Editing a minibinder against a DUF4304 domain-containing protein

Target, a DUF4304 domain-containing protein from Anaerococcus (possibly one domain of it): MKTKEFIKRVEELGFKVNKGITRICIVSEGLTVATISTERVHYINCFCFVDIEWENQDKLFNLIVEYAKTPIEDREEEKKYYLKHRWIKNSINGKGYLNCFIHDDIMRLSSTLQDKSAKTQFTRKEIEEIKKKFDTDLKDFELVEVENENKHTSCI

Starting binder, 91 residues: SKMTAEDYREKFEELYEDGKNMEEYIKEEPVSDELKELLEELMKMLEKWLSSDVKDEEELEKAYEKMMSLYREVRRLLREFLKRKRRKKKS

Here is the predicted structure of the unmutated complex.
Amino acid sequence: MKTKEFIKRVEELGFKVNKGITRICIVSEGLTVATISTERVHYINCFCFVDIEWENQDKLFNLIVEYAKTPIEDREEEKKYYLKHRWIKNSINGKGYLNCFIHDDIMRLSSTLQDKSAKTQFTRKEIEEIKKKFDTDLKDFELVEVENENKHTSCI
Amino acid sequence: SKMTAEDYREKFEELYEDGKNMEEYIKEEPVSDELKELLEELMKMLEKWLSSDVKDEEELEKAYEKMMSLYREVRRLLREFLKRKRRKKKS
Repeated sequence: MKTKEFIKRVEELGFKVNKGITRICIVSEGLTVATISTERVHYINCFCFVDIEWENQDKLFNLIVEYAKTPIEDREEEKKYYLKHRWIKNSINGKGYLNCFIHDDIMRLSSTLQDKSAKTQFTRKEIEEIKKKFDTDLKDFELVEVENENKHTSCI
Repeated sequence: SKMTAEDYREKFEELYEDGKNMEEYIKEEPVSDELKELLEELMKMLEKWLSSDVKDEEELEKAYEKMMSLYREVRRLLREFLKRKRRKKKS
């Protein structure tokens, strides 16, 4: 399970999540109810499951266990990239980003808009698969990093 | 498993984060004066030690033990408050 998915699912259960450097804290009503190590697999502290019954407690426990079992290297989202053609652009919208149509094996240049049928964001692994499948080095494309920014309210 | 000065700093930062979460929650809750006073004392100690350059591990250990004692008591009082709050909602 990826860290961003874990955080999202825990928040949907009604808990607050604070991601620190060495631990992820799950908070309810001011209390830290559990922590999960960011550095050690299977390393969890649970504090409040005995005294106070939290709504969705069973679901939270299952999420914590599934996340803590995940190898550290598999928890972070792989960086994703747009593939921008260096000099060819779509004549209608003026955009030159590679669109892969998932069901058709069709590649087109268009905008960065990703939906159910058109993939525009690629991991490095997916880029290598494209190179292999189409026997190309993609030299005419520029990698443009898709920005994923964690906003954190800093109390220095 | 001897803790270094940097290890204690990490522990103080963890306590500070936990304390800030409690402060945010209790701002509009009718918690006891004892809870408020102990949390305020804990947060003042944490601010002092986090802003200091103290490197003496024995001194840091003593400070950590005192702040952990305060933290545990503040947590206990907040847990008791939450238990009473939940009992009123269920009744």

The site combined strand and loop residues of the target. Binder helix 1 lay along target N18, R23, V27, E29, G30 and T32. Helix 3 covered the target's hydrophobic L31, I52 and W54 and reached its acidic E29 and D51. All structures and binding effects here were computed and would need experimental confirmation. Each trial edited the baseline, meaning the best design up to that point.

The first trial checked M22Q in silico, and it looked like a downgrade. In helix 1, methionine had only grazed target G30, whereas glutamine rested against it. The closer contact did not explain the loss, though a polar amide may have suited the position less than a hydrophobic side chain. The edit was dropped.

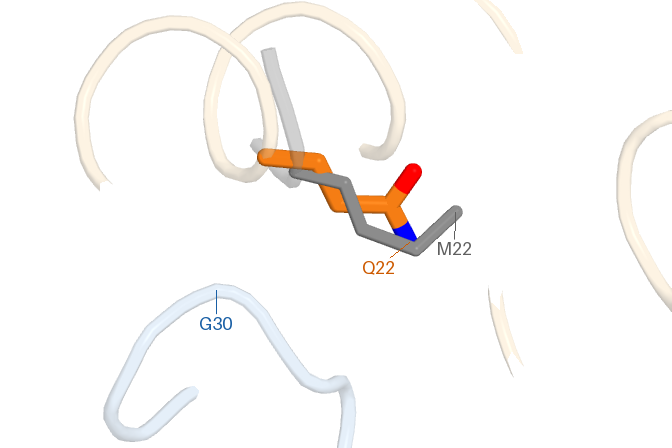
M22Q beside target G30, with the old side chain in gray, the new one in orange and target residues in blue. Only one of the repeated predictions is pictured each time, with dashes for its possible hydrogen bonds; a bond that most other predictions lack is treated as absent in the text.

Binding was evaluated for R75Q+L82I, which helped in the prediction. In helix 3, R75 had lain against target L31 and hydrogen-bonded to the target's T32 backbone, while glutamine only brushed L31. I82 kept leucine's contacts with target E29, L31 and I52. Binder Y25 gained a hydrogen bond to target E29, and binder R86 one to the target's E53 backbone. The helix may have settled more comfortably, but neither edit could be credited alone. The pair became the baseline.

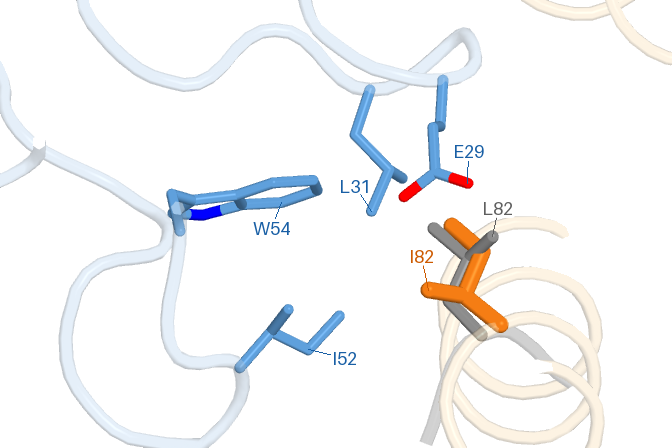
L82I with target E29, L31, I52 and W54.

Next, E17Q+E24S lowered predicted binding. Both edits removed helix 1 salt bridges, E17's with target R23 and E24's with target K16. Q17 just reached target N18, and S24 had no stable partner. Neutral side chains probably complemented these basic residues less well, and the baseline stayed.

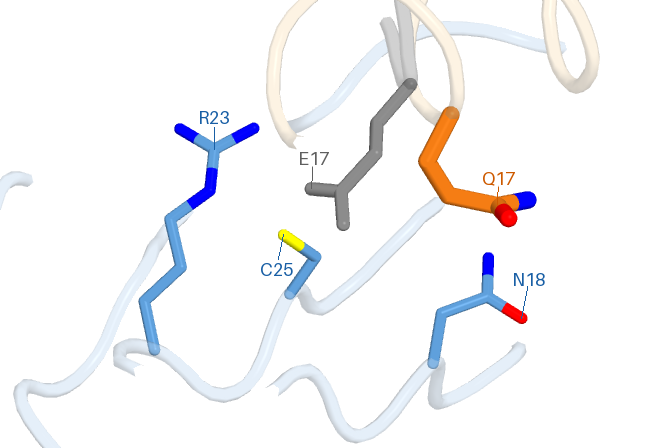
E17Q with target N18, R23 and C25.

With E14F+Y25K in the binder, predicted affinity fell. F14 lay against target R23 and C25 but lacked the backbone hydrogen bond that E14 had made to R23. K25 stayed against target E29 and G30, replacing tyrosine's hydrogen bond to E29 with a salt bridge. Binder N21 gained a hydrogen bond to target K16, but binder E17 and D18 lost their salt bridges to target R23, as did binder R79 to target D51. Those losses plausibly outweighed the gains, and the pair was discarded.

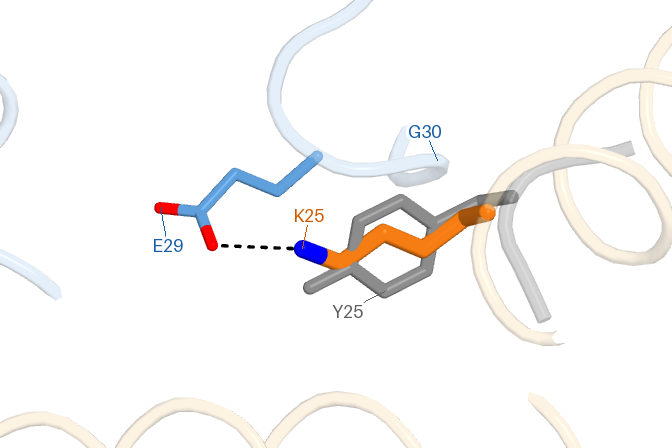
Y25K with target E29 and G30.

After R79Y+R86Y, the binder showed a large loss in predicted affinity. In helix 3, R79 had touched target L31, C48 and I52, bonded to the target's F47 backbone and paired with target D51. R86 had paired with target E29, lain against target I52 and W54, and bonded to the target's E53 backbone. The tyrosine variant could not be placed reliably, so its contacts were unknown. Lost charge or bulky rings could have been responsible. Neither edit was kept.

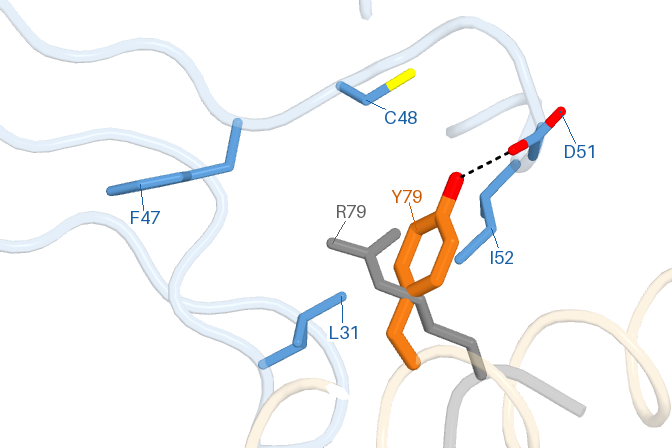
R79Y with target L31, F47, C48, D51 and I52.

Checked in silico, N21Y+L78Q looked like a wash. Y21 in helix 1 gave up a hydrogen bond to target N18 and lay against target K16 and V27. Q78 in helix 3 still touched target L31 and added a hydrogen bond to the target's E29 backbone. Binder E10, K11 and E14 gained contacts around target I21 and T22, while binder E17 and E24 lost their salt bridges and binder D18 its bond to target T32. The changes seemed to cancel, and the baseline stood.

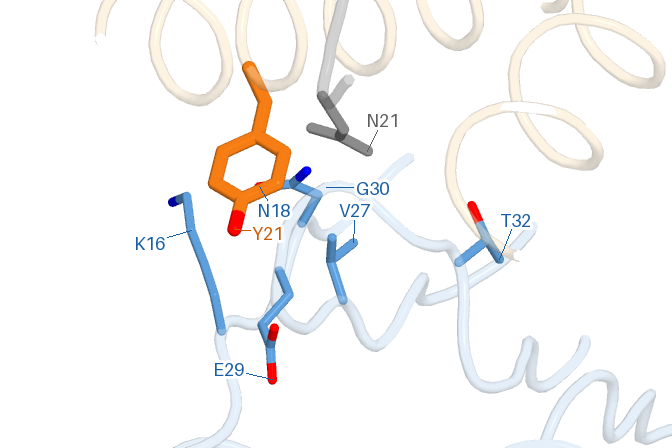
N21Y with target K16, N18, V27, E29, G30 and T32.

R79I was evaluated alone and helped predicted binding. Isoleucine sat against target L31, D51 and I52, giving up arginine's salt bridge to D51 and its bond to the target's F47 backbone. Binder K83 also lost its salt bridge to target D51 and its contact with target I52. A compact hydrophobic side chain apparently suited the L31 and I52 surface well enough to outweigh these losses. The edit was carried forward.

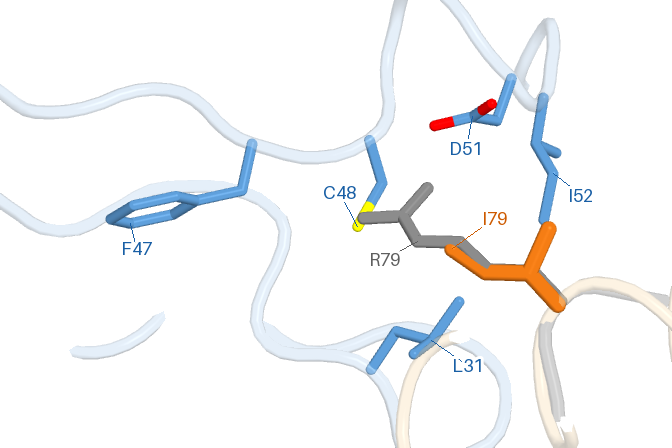
R79I with target L31, F47, C48, D51 and I52.

In the following trial, E24K+L78Y lowered predicted binding. K24 reversed the charge that had paired with target K16 and found no lasting contact. Y78 kept leucine's contacts with target G30 and L31 and bonded to the target's E29 backbone. Binder E10 and N21 gained contacts, but binder I79 and I82 came off target L31, and binder Y25 lost its bond to target E29. The larger ring may have crowded its neighbors, although the charge reversal could also have mattered. The pair was rejected.

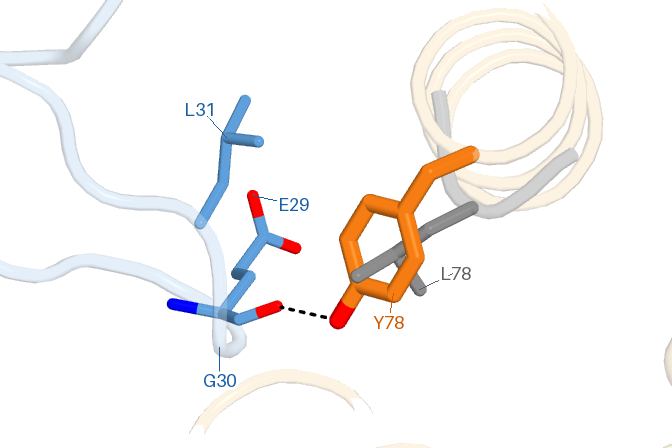
L78Y with target E29, G30 and L31.

When L78P+I79L went into the binder, predicted affinity fell sharply. Of the target residues they had touched, both positions retained only L31. The binder shifted, its I82 left target L31, and its Y25 and R86 lost their polar links to target E29. Proline within helix 3 probably disturbed the backbone, though leucine's share could not be separated out. The baseline was retained.

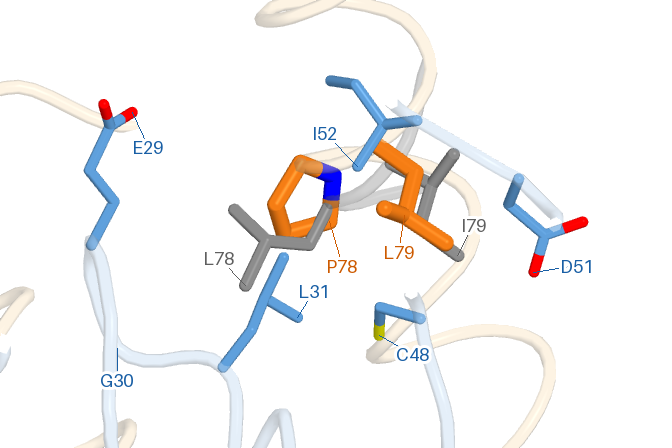
L78P+I79L with target E29, G30, L31, C48, D51 and I52.

After N21P+S51N, the binder showed a gain in predicted affinity. P21 lost asparagine's hydrogen bond to target N18 but lay against target V27 and G30. Binder position 51, in helix 2, had no stable target contact before or after. Binder E13 now touched target I21, and binder E17 met target G20 and made a backbone hydrogen bond to target N18. Proline may have reshaped helix 1 to follow the target, although it was never tried alone. Both edits joined the baseline.

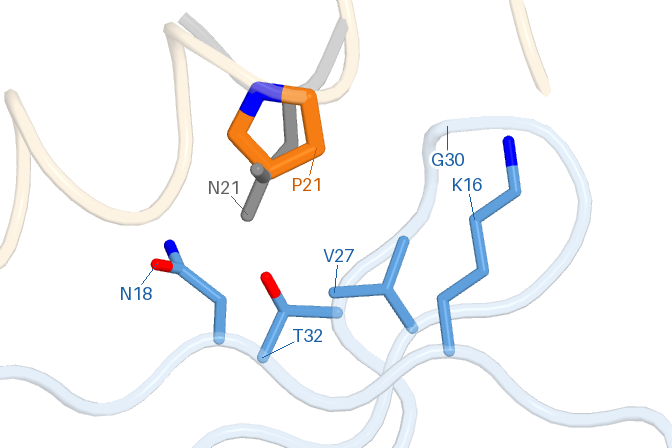
N21P with target K16, N18, V27, G30 and T32.

E6K+E10T was checked in silico and looked like an even trade. Early in helix 1, position 6 stayed clear of the target, and T10 lost glutamate's faint contact with target T22. Binder E17's backbone bond to target N18 also disappeared, at no evident cost. The edits were not adopted.

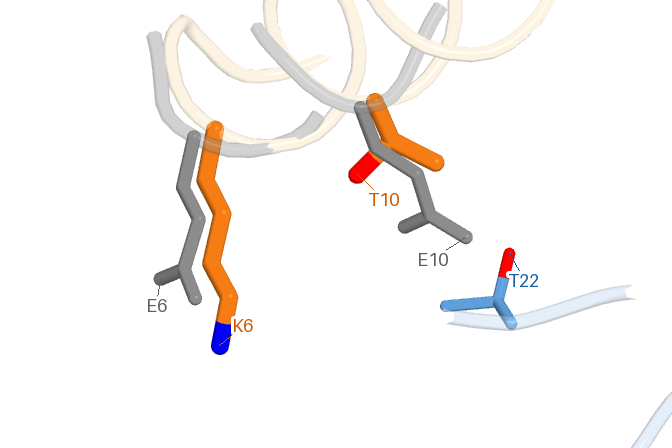
E6K+E10T with target T22.

Binding was evaluated for Y25W+R86M, which hurt badly in the prediction. W25 still covered target E29 and G30 but lacked tyrosine's hydrogen bond to E29. M86 touched only target I52, losing arginine's links to target E29, E53 and W54. The binder moved, and its E13 and E17 lost contacts with the target's G20–I21 loop. Stripping polar partners from target E29 was a plausible cause. The pair was dropped.

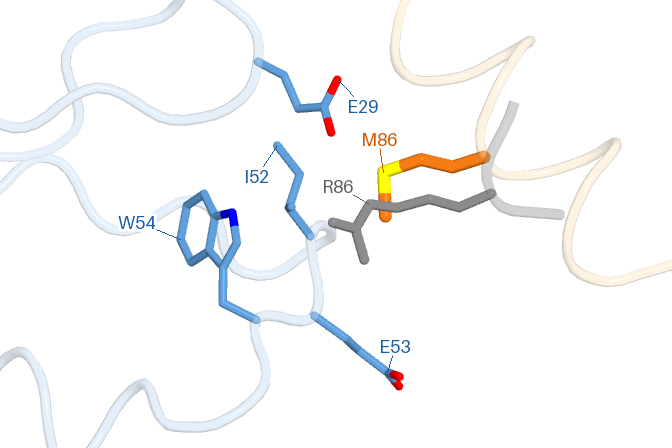
R86M with target E29, I52, E53 and W54.

K55Q+R72K kept predicted binding steady. Neither position 55, in a binder loop, nor position 72, in helix 3, held onto the target before or after, which fitted the outcome. Binder E17 again lost its backbone bond to target N18, and the baseline was unchanged.

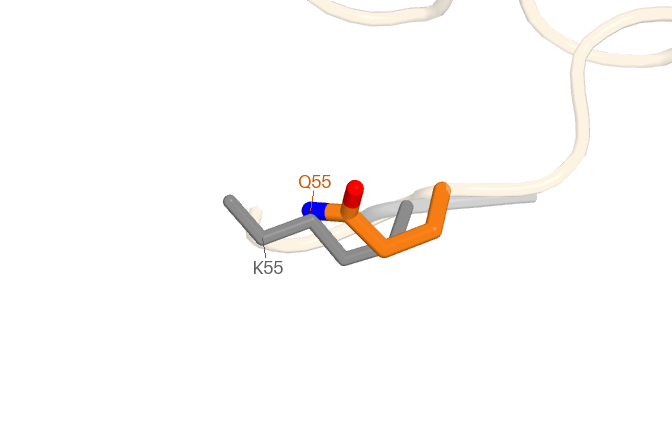
K55Q, with no target residue close enough to be drawn.

With E13Y+M22Q, predicted affinity dropped steeply. E13 had touched target I21, and M22 now had a backbone-to-backbone hydrogen bond with target G30 in the baseline. Neither replacement kept a stable contact. The binder shifted, and its E17 lost its hold on target N18, G20 and I21. M22Q had already hurt alone, so it probably contributed, while tyrosine's role remained unclear. Both were discarded.

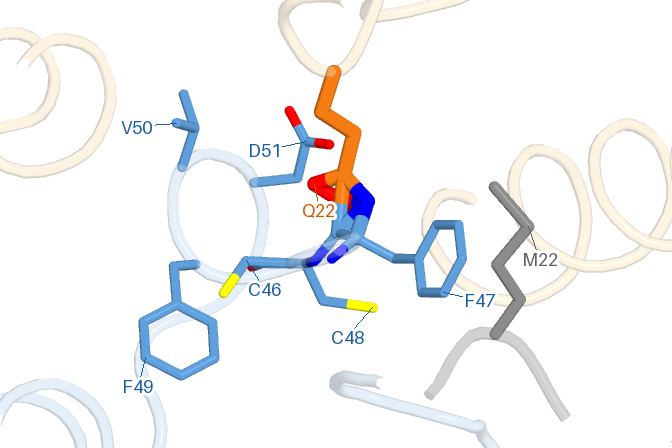
M22Q, with the old binder laid onto the new pose, and target C46, F47, C48, F49, V50 and D51.

After K44A, predicted affinity was on a par with the baseline. This helix 2 position made no lasting target contact with either side chain. Binder E17's backbone bond to target N18 vanished once more, suggesting that it counted for little. The edit was left out.

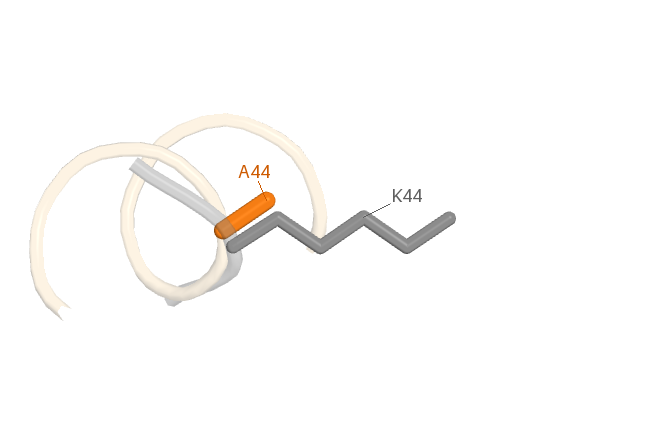
K44A, with no target residue near enough to be drawn.

Checked in silico, E10S+L78I looked like a wash. S10 lost the glancing contact with target T22, while I78 touched target L31 as leucine had. Binder E13, E17 and I79 lost contacts with target I21, N18 and L31, respectively, without apparent penalty. The baseline stayed.

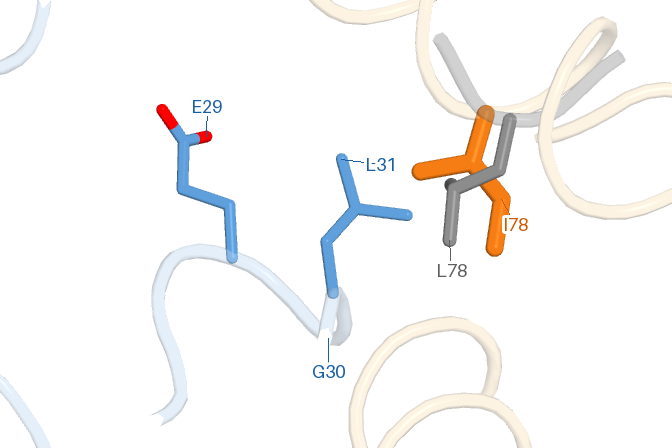
L78I with target E29, G30 and L31.

The best design carried N21P+S51N+R75Q+R79I+L82I. It was predicted to bind far better than the start, with a confidently modelled interface.

Final binder: SKMTAEDYREKFEELYEDGKPMEEYIKEEPVSDELKELLEELMKMLEKWLNSDVKDEEELEKAYEKMMSLYREVQRLLIEFIKRKRRKKKS

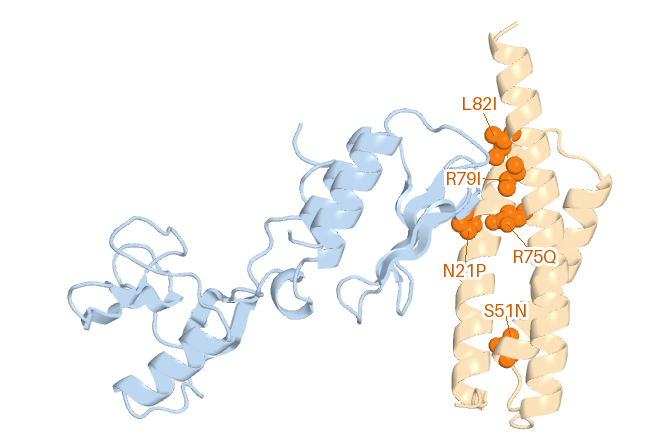
The final complex, with the target pale blue, the binder pale orange and side chains that differ from the start as orange spheres.

Overall, the predictions favored aliphatic side chains at binder positions 78, 79 and 82 over target L31 and I52. Isoleucine at 79 was the only improvement isolated by a single edit. Around that patch, they favored polar partners for target E29, supplied by binder Y25, K85 and R86, with R86 also reaching target I52, E53 and W54. On helix 1, they favored acidic residues at 14, 17 and 18 facing target R23, glutamate at 24, and P21 and M22 beside target G30. Binder positions 6, 10, 44, 55 and 72 tolerated the substitutions tried.

The predictions argued against glutamine at binder position 22. On the evidence of paired edits only, they also disfavored replacing Y25 or R86, removing the acids at 17 and 24, tyrosine or proline at 78, and tyrosine or leucine at 79.